# Designing a minibinder for YaaA

The target is the S4 domain-containing protein YaaA.

Target sequence: MKSIDIRDAYITLGQFLKLADCISTGGEAKFFLQENVVMINGDPDNRRGRKLVPGDRIEVEGCGAFEVRQQT

Starting binder sequence: SERERIRILLAFLLAHAIVERLEREGGVEAVRREAKERLRKRGASQAEIDRLDGMSADQVFDVLEEILVDELDEFFARLQ

Predicted structure:
């Protein structure tokens, strides 16, 4: 499971997908989320605008499992 | 559905082409200005709009692409 460090209080799922290298550009997020299931803290949630905070665990079909951490 | 998938793919492809053309014709600053204008029209706060001034070129491109995908997908959805 990889860690994704963020500087802000949160990032959206769409922003996360680019940071995690699941997509190449932010514009791809909507198409990617149409095709792949995302689990956040064990619950399915594919909303591009879903806010992710430090401690959230994300499983992305076809990409991997991640944890959000606060950059220090 | 397949129709929805194609619609979103078309919105992404067109949004990407629009951003590329805008950057080619007016550089990163043209893209930043357009992103700010569209955020303003969508009701974004002045603080959100001002954050674009500190963004890298890649970040600004991503912002405008995301906005355009949403706008084009909404537009295409109304044509069905």
């Amino acid at each position: 499971m990889k860690s994704i460090d963020i500087r802000d209080a949160y990032i959206t799922l769409g922003q996360f997908l680019k940071l995690a290298d699941c997509i190449s550009t932010g514009g791809e997020a909507k198409f990617f989320l149409q095709e792949n299931v995302v689990m956040i803290n064990g619950d399915p949630d594919n909303r591009r605008g879903r806010k992710l905070v430090p401690g959230d665990r994300i499983e992305v079909e076809g990409c991997g499992a991640f944890e959000v951490r606060q950059q220090t | 559905s397949e129709r929805e998938r194609i619609r979103i793919l078309l919105a992404f492809l067109l949004a990407h082409a629009i951003v590329e053309r805008l950057e080619r014709e007016g550089g990163v600053e043209a893209v930043r200005r357009e992103a700010k204008e569209r955020l303003r029209k969508r009701g974004a706060s002045q603080a959100e709009i001002d954050r674009l001034d500190g963004m890298s070129a890649d970040q600004v491109f991503d912002v405008l692409e995301e906005i355009l995908v949403d706008e084009l997908d909404e537009f295409f959805a109304r044509l069905q």

Every structure and every effect on binding described here is a computational prediction, not a measurement.

## 1. R5H

The binder change R5H is computed to be strongly unfavorable. In the starting design, R5 on helix 1 lies against the target's E35 and forms a salt bridge with it. With histidine there, the model finds no reliable placement for the binder. Histidine is shorter and mostly uncharged, so it probably cannot maintain that pairing.

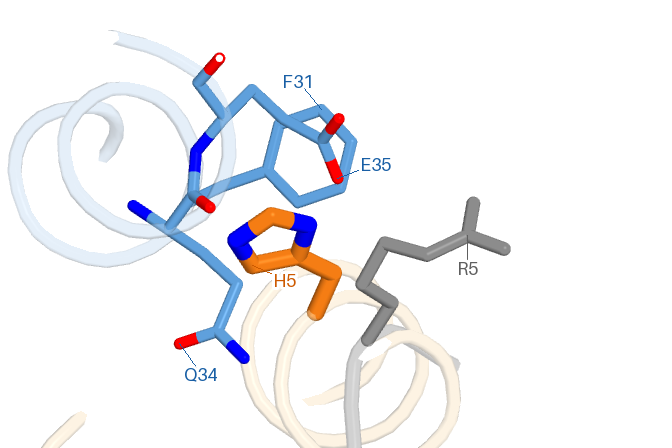
R5H laid onto the starting pose, with the old side chain in gray, the new one in orange and target residues F31, Q34 and E35 in blue. In every panel, a dashed line is a polar contact in that particular model; the description keeps to bonds found in a majority of the models.

## 2. E66D

With E66D, the binder is far less likely to bind than the starting design, by the model. E66 on helix 4 rests against the target's G26, whereas the variant has no dependable bound structure. Aspartate keeps the charge but is one carbon shorter, which suggests that reach matters here.

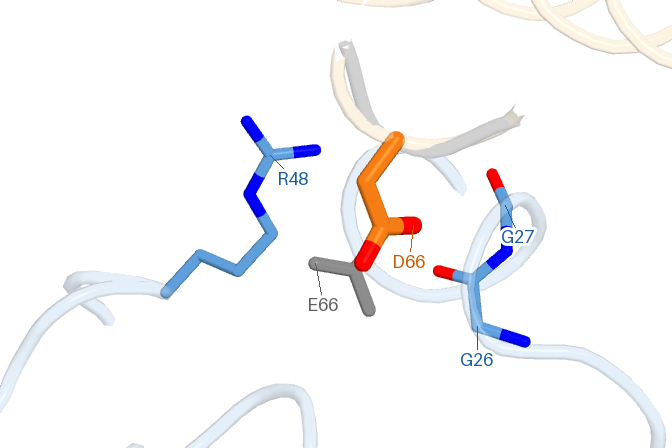
E66D laid onto the starting pose, near target residues G26, G27 and R48.

## 3. D73E

D73E is expected to reduce affinity sharply. D73 on helix 4 forms a salt bridge with the target's K30, and lengthening it leaves the binder's placement uncertain. Glutamate could in principle make the same bridge, so the contacts do not explain the loss. The starting design remains the running best.

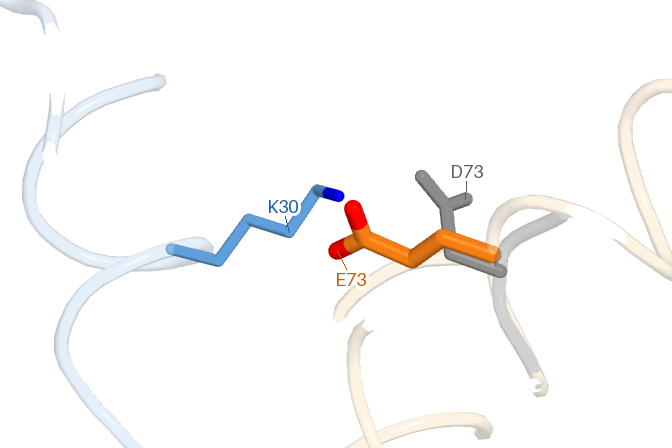
D73E laid onto the starting pose, beside the target's K30.

## 4. I8T/D58E/L64A/D73E

Together, I8T/D58E/L64A/D73E are computed to be favorable, and this design becomes the running best. On helix 1, T8 keeps isoleucine's contacts with the target's K30, F31 and Q34 and adds a hydrogen bond to Q34, as suits a small side chain with a hydroxyl. On helix 4, D58 only grazed the target's K18, but the longer E58 forms a salt bridge with it.

E73 keeps the bridge to the target's K30 and now also lies against that lysine, while the binder's R51 gains contact with the target's Y10. Position 64 has no lasting target contact before or after. No single change can take the credit from this comparison, but D73E, harmful alone, is evidently tolerated in this company.

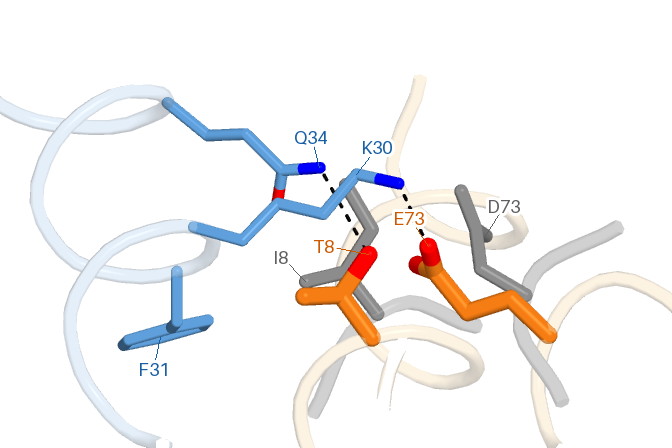
I8T and D73E with target residues K30, F31 and Q34.

## 5. R5M/T8E/M55F/D62K

R5M/T8E/M55F/D62K makes binding much less likely, by the model, and no convincing complex emerges. R5M removes the charge that paired with the target's E35, T8E replaces a small hydrogen-bonding residue, and M55F alters a loop residue that only brushed the target's Q15.

D62K is a plausible culprit, though it is not isolated. D62 on helix 4 bridges to the target's K18 and hydrogen-bonds to the backbone of its G26, and a lysine here would set positive charge against positive charge.

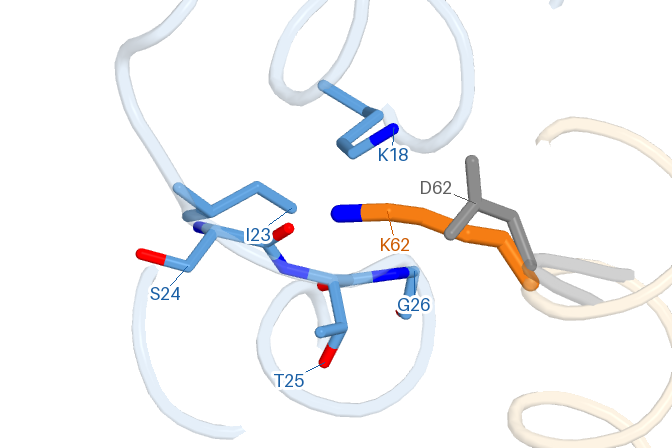
D62K laid onto the earlier pose, near target residues K18, I23, S24, T25 and G26.

## 6. L9M

A large drop in affinity is expected from L9M. L9 on helix 1 sits against the target's F31, and the methionine version cannot be placed with confidence. Both side chains are hydrophobic, so the aromatic ring may favor leucine's compact, branched shape over a flexible chain.

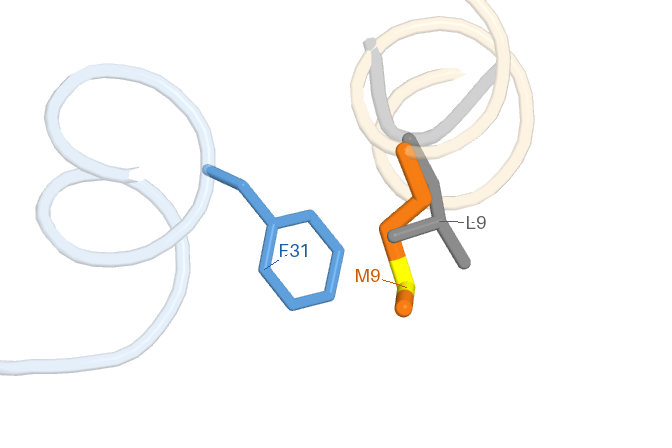
L9M laid onto the earlier pose, beside the target's F31.

## 7. T8A/A15F/V69D/E73D

The combination T8A/A15F/V69D/E73D is computed to be highly unfavorable, leaving no trustworthy bound structure. T8A removes the hydroxyl near the target's Q34, A15F adds bulk where there was no steady target contact, and E73D shortens a partner of the target's K30. V69D puts a charge where valine covered the target's G27 and K30. Burying a carboxylate is usually costly, but any of these changes could contribute.

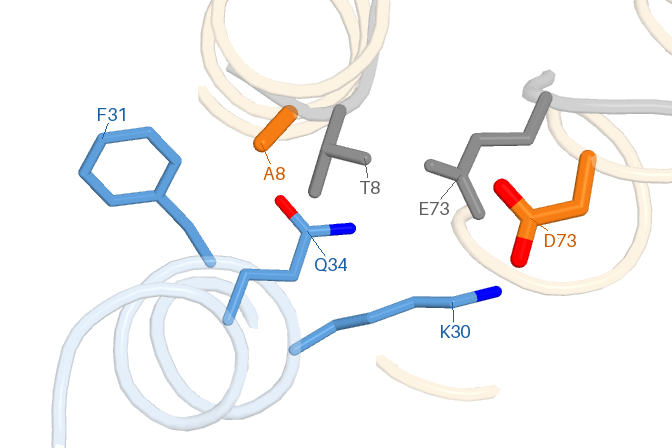
T8A and E73D laid onto the earlier pose, with target residues K30, F31 and Q34.

## 8. E4K/E37Q

E4K/E37Q is expected to enhance affinity, and both changes join the running best. Position 4 on helix 1 only skims the target's Q34 as either residue, and position 37 on helix 2 makes no steady target contact. The contacts therefore do not explain the gain. Both changes make the binder less negative, which might help its overall electrostatics.

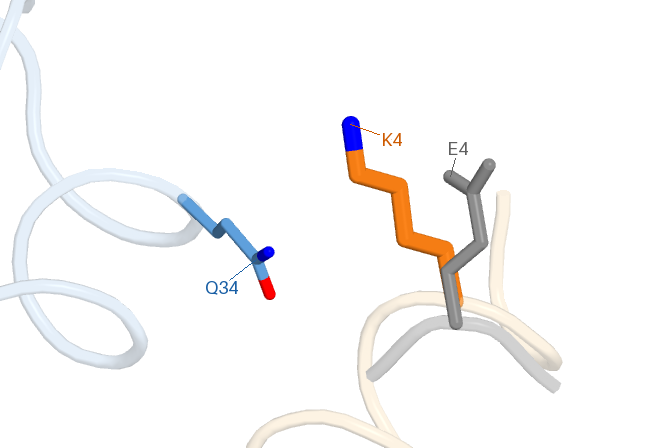
E4K beside the target's Q34.

## 9. L9S/R51A

By the model, the L9S/R51A design is far less likely to bind, and its position on the target is unresolved. Small, polar serine gives up the hydrophobic surface that L9 offered the target's F31. R51 on helix 3 makes only glancing contact with the target's Y10 in the running best, so L9S seems the likelier cause, in line with design 6.

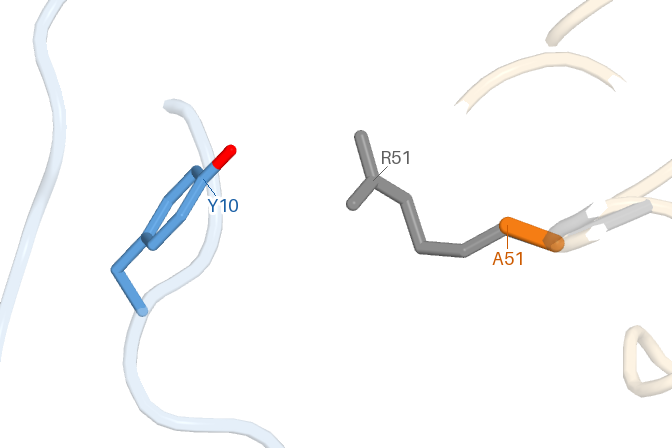
R51A laid onto the earlier pose, near the target's Y10.

## 10. K4L/F12Y/E65Y/E66Y

K4L/F12Y/E65Y/E66Y is expected to reduce affinity greatly, and it yields no reliable complex. K4 is peripheral, but the other residues meet the target's stretch from T25 to E28. There, the binder's F12 covers G27 and E28, its E65 hydrogen-bonds to T25 and the G27 backbone, and its E66 touches G26. Glycines allow a close approach, so the tyrosines may crowd this surface while sacrificing E65's hydrogen bonds.

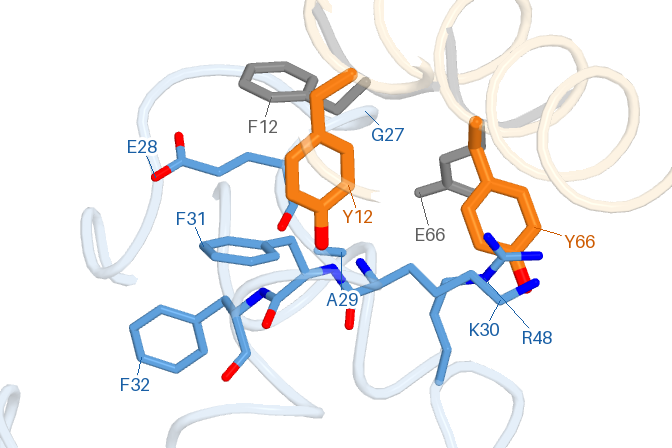
F12Y and E66Y laid onto the earlier pose, with target residues G27 through F32 and R48.

## 11. R5Y/R51E

The pair R5Y/R51E is computed to be very unfavorable, with no clear binding mode. Tyrosine cannot replace R5's salt bridge to the target's E35, and R51E reverses a charge near the target's Y10. Every design that replaces R5 has fared badly, which points to that bridge, although R51E may share the blame.

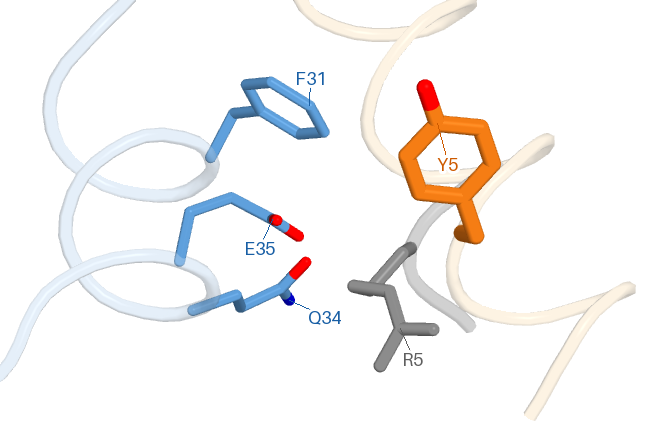
R5Y laid onto the earlier pose, with target residues F31, Q34 and E35.

## 12. E73D

E73D is expected to leave affinity about the same. Aspartate no longer lies against the target's K30 but keeps the salt bridge, suggesting that charge matters more than length in this background. The running best retains E73.

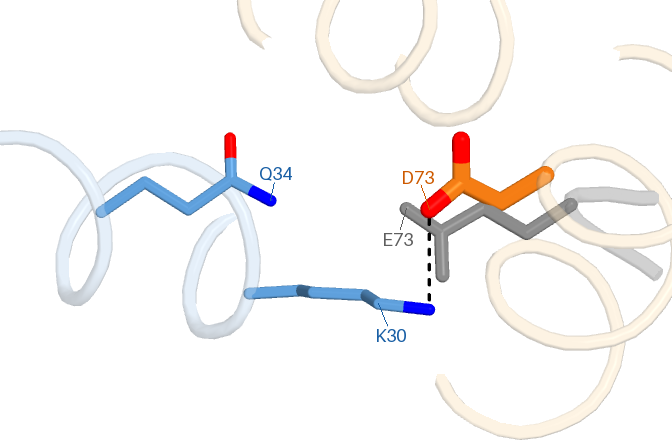
E73D with target residues K30 and Q34.

## 13. E58D

With E58D, binding becomes much less likely, by the model. E58 forms a salt bridge with the target's K18, and the shortened variant has no secure placement. Aspartate scarcely reached K18 in the starting design, so the extra carbon probably makes the bridge possible. This reversal isolates one change from design 4 and supports keeping it.

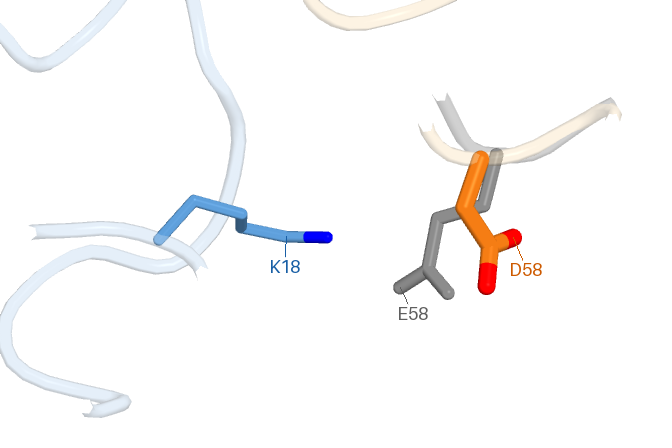
E58D laid onto the earlier pose, beside the target's K18.

## 14. L52I

L52I is computed to be favorable and is carried into the running best. Neither residue at this helix 3 position makes steady contact with the target, and the binder's V69 loses its contact with the target's K30. The contacts offer no reason for the gain, though isoleucine's different branching might adjust how the binder's helices fit together.

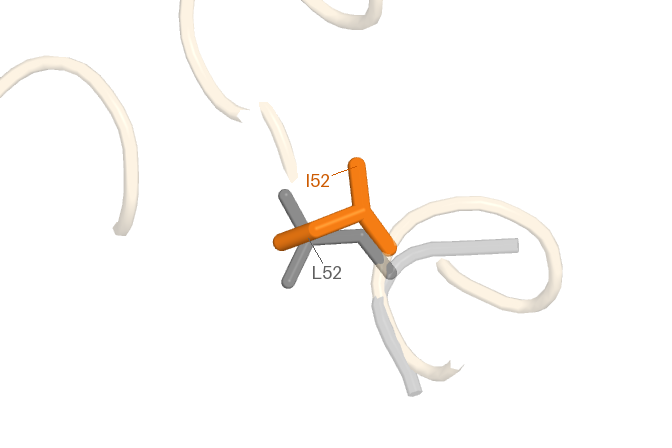
L52I, with no target residue close enough to be drawn.

## 15. F12M/E73Q

F12M/E73Q is expected to reduce affinity steeply, and the model cannot settle on a bound arrangement. Methionine replaces the flat ring that lay over the target's G27 and E28. Glutamine keeps the length of E73 but lacks the charge for a salt bridge with the target's K30. Either loss could be responsible.

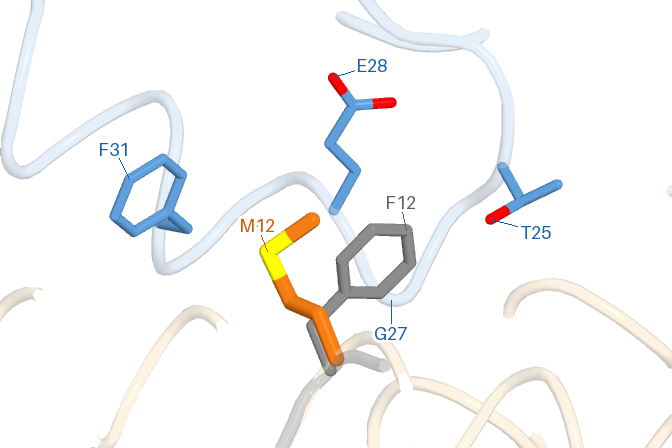
F12M laid onto the earlier pose, with target residues T25, G27, E28 and F31.

## 16. E73D

Tried again, now alongside I52, E73D leaves the binder about as likely to bind, by the model. D73 keeps the salt bridge to the target's K30 but gives up the close packing, while the binder's V69 regains contact with that lysine. The running best is unchanged.

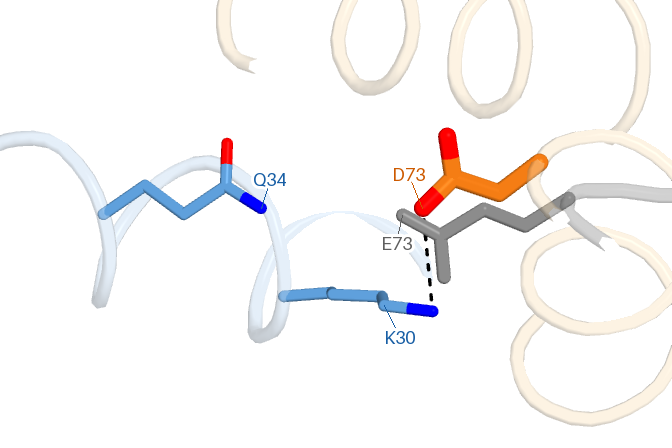
E73D beside target residues K30 and Q34.

## The best design

The best design overall is design 14, which carries E4K/I8T/E37Q/L52I/D58E/L64A/D73E. By the model, it is far more likely to bind than the starting design, and its interface is predicted with confidence.

Final binder sequence: SERKRIRTLLAFLLAHAIVERLEREGGVEAVRREAKQRLRKRGASQAEIDRIDGMSAEQVFDVAEEILVDELEEFFARLQ

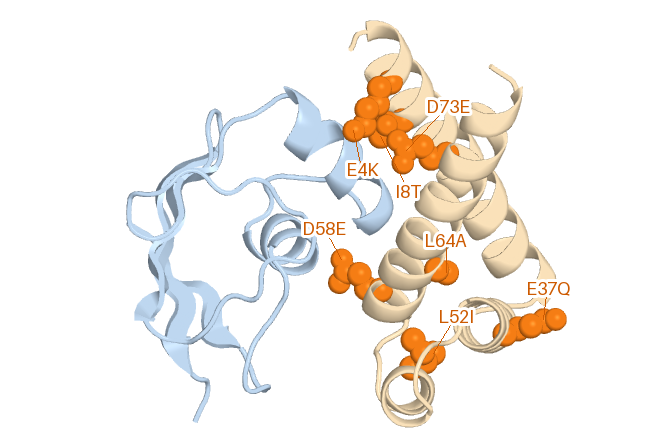
The final complex, with the target in pale blue, the binder in pale orange and side chains that differ from the start as orange spheres.

## What YaaA wants from a binder

The predictions favor an interface carried by binder helices 1 and 4. On helix 1, they favor arginine at 5 for the target's E35, threonine at 8 for its Q34, leucine at 9 against its F31, and phenylalanine at 12 over its G27 and E28.

On helix 4, they favor acids facing the target's positive charges: E58 and D62 for its K18, D70 for its K30 and R48, and an acid at 73 for its K30. Position 58 appears to need glutamate's reach, while 73 accepts either acid in the later designs. The binder's F61, E65, E66 and V69 fit closely over the target's T25 to G27, with E65 supplying hydrogen bonds.

The predictions argue against shortening E58 or E66 and against replacing R5 or L9, even with similar residues. More tentatively, since these changes came in groups, they disfavor a positive charge at 62, an acid at 69 and bulky rings at 65 and 66.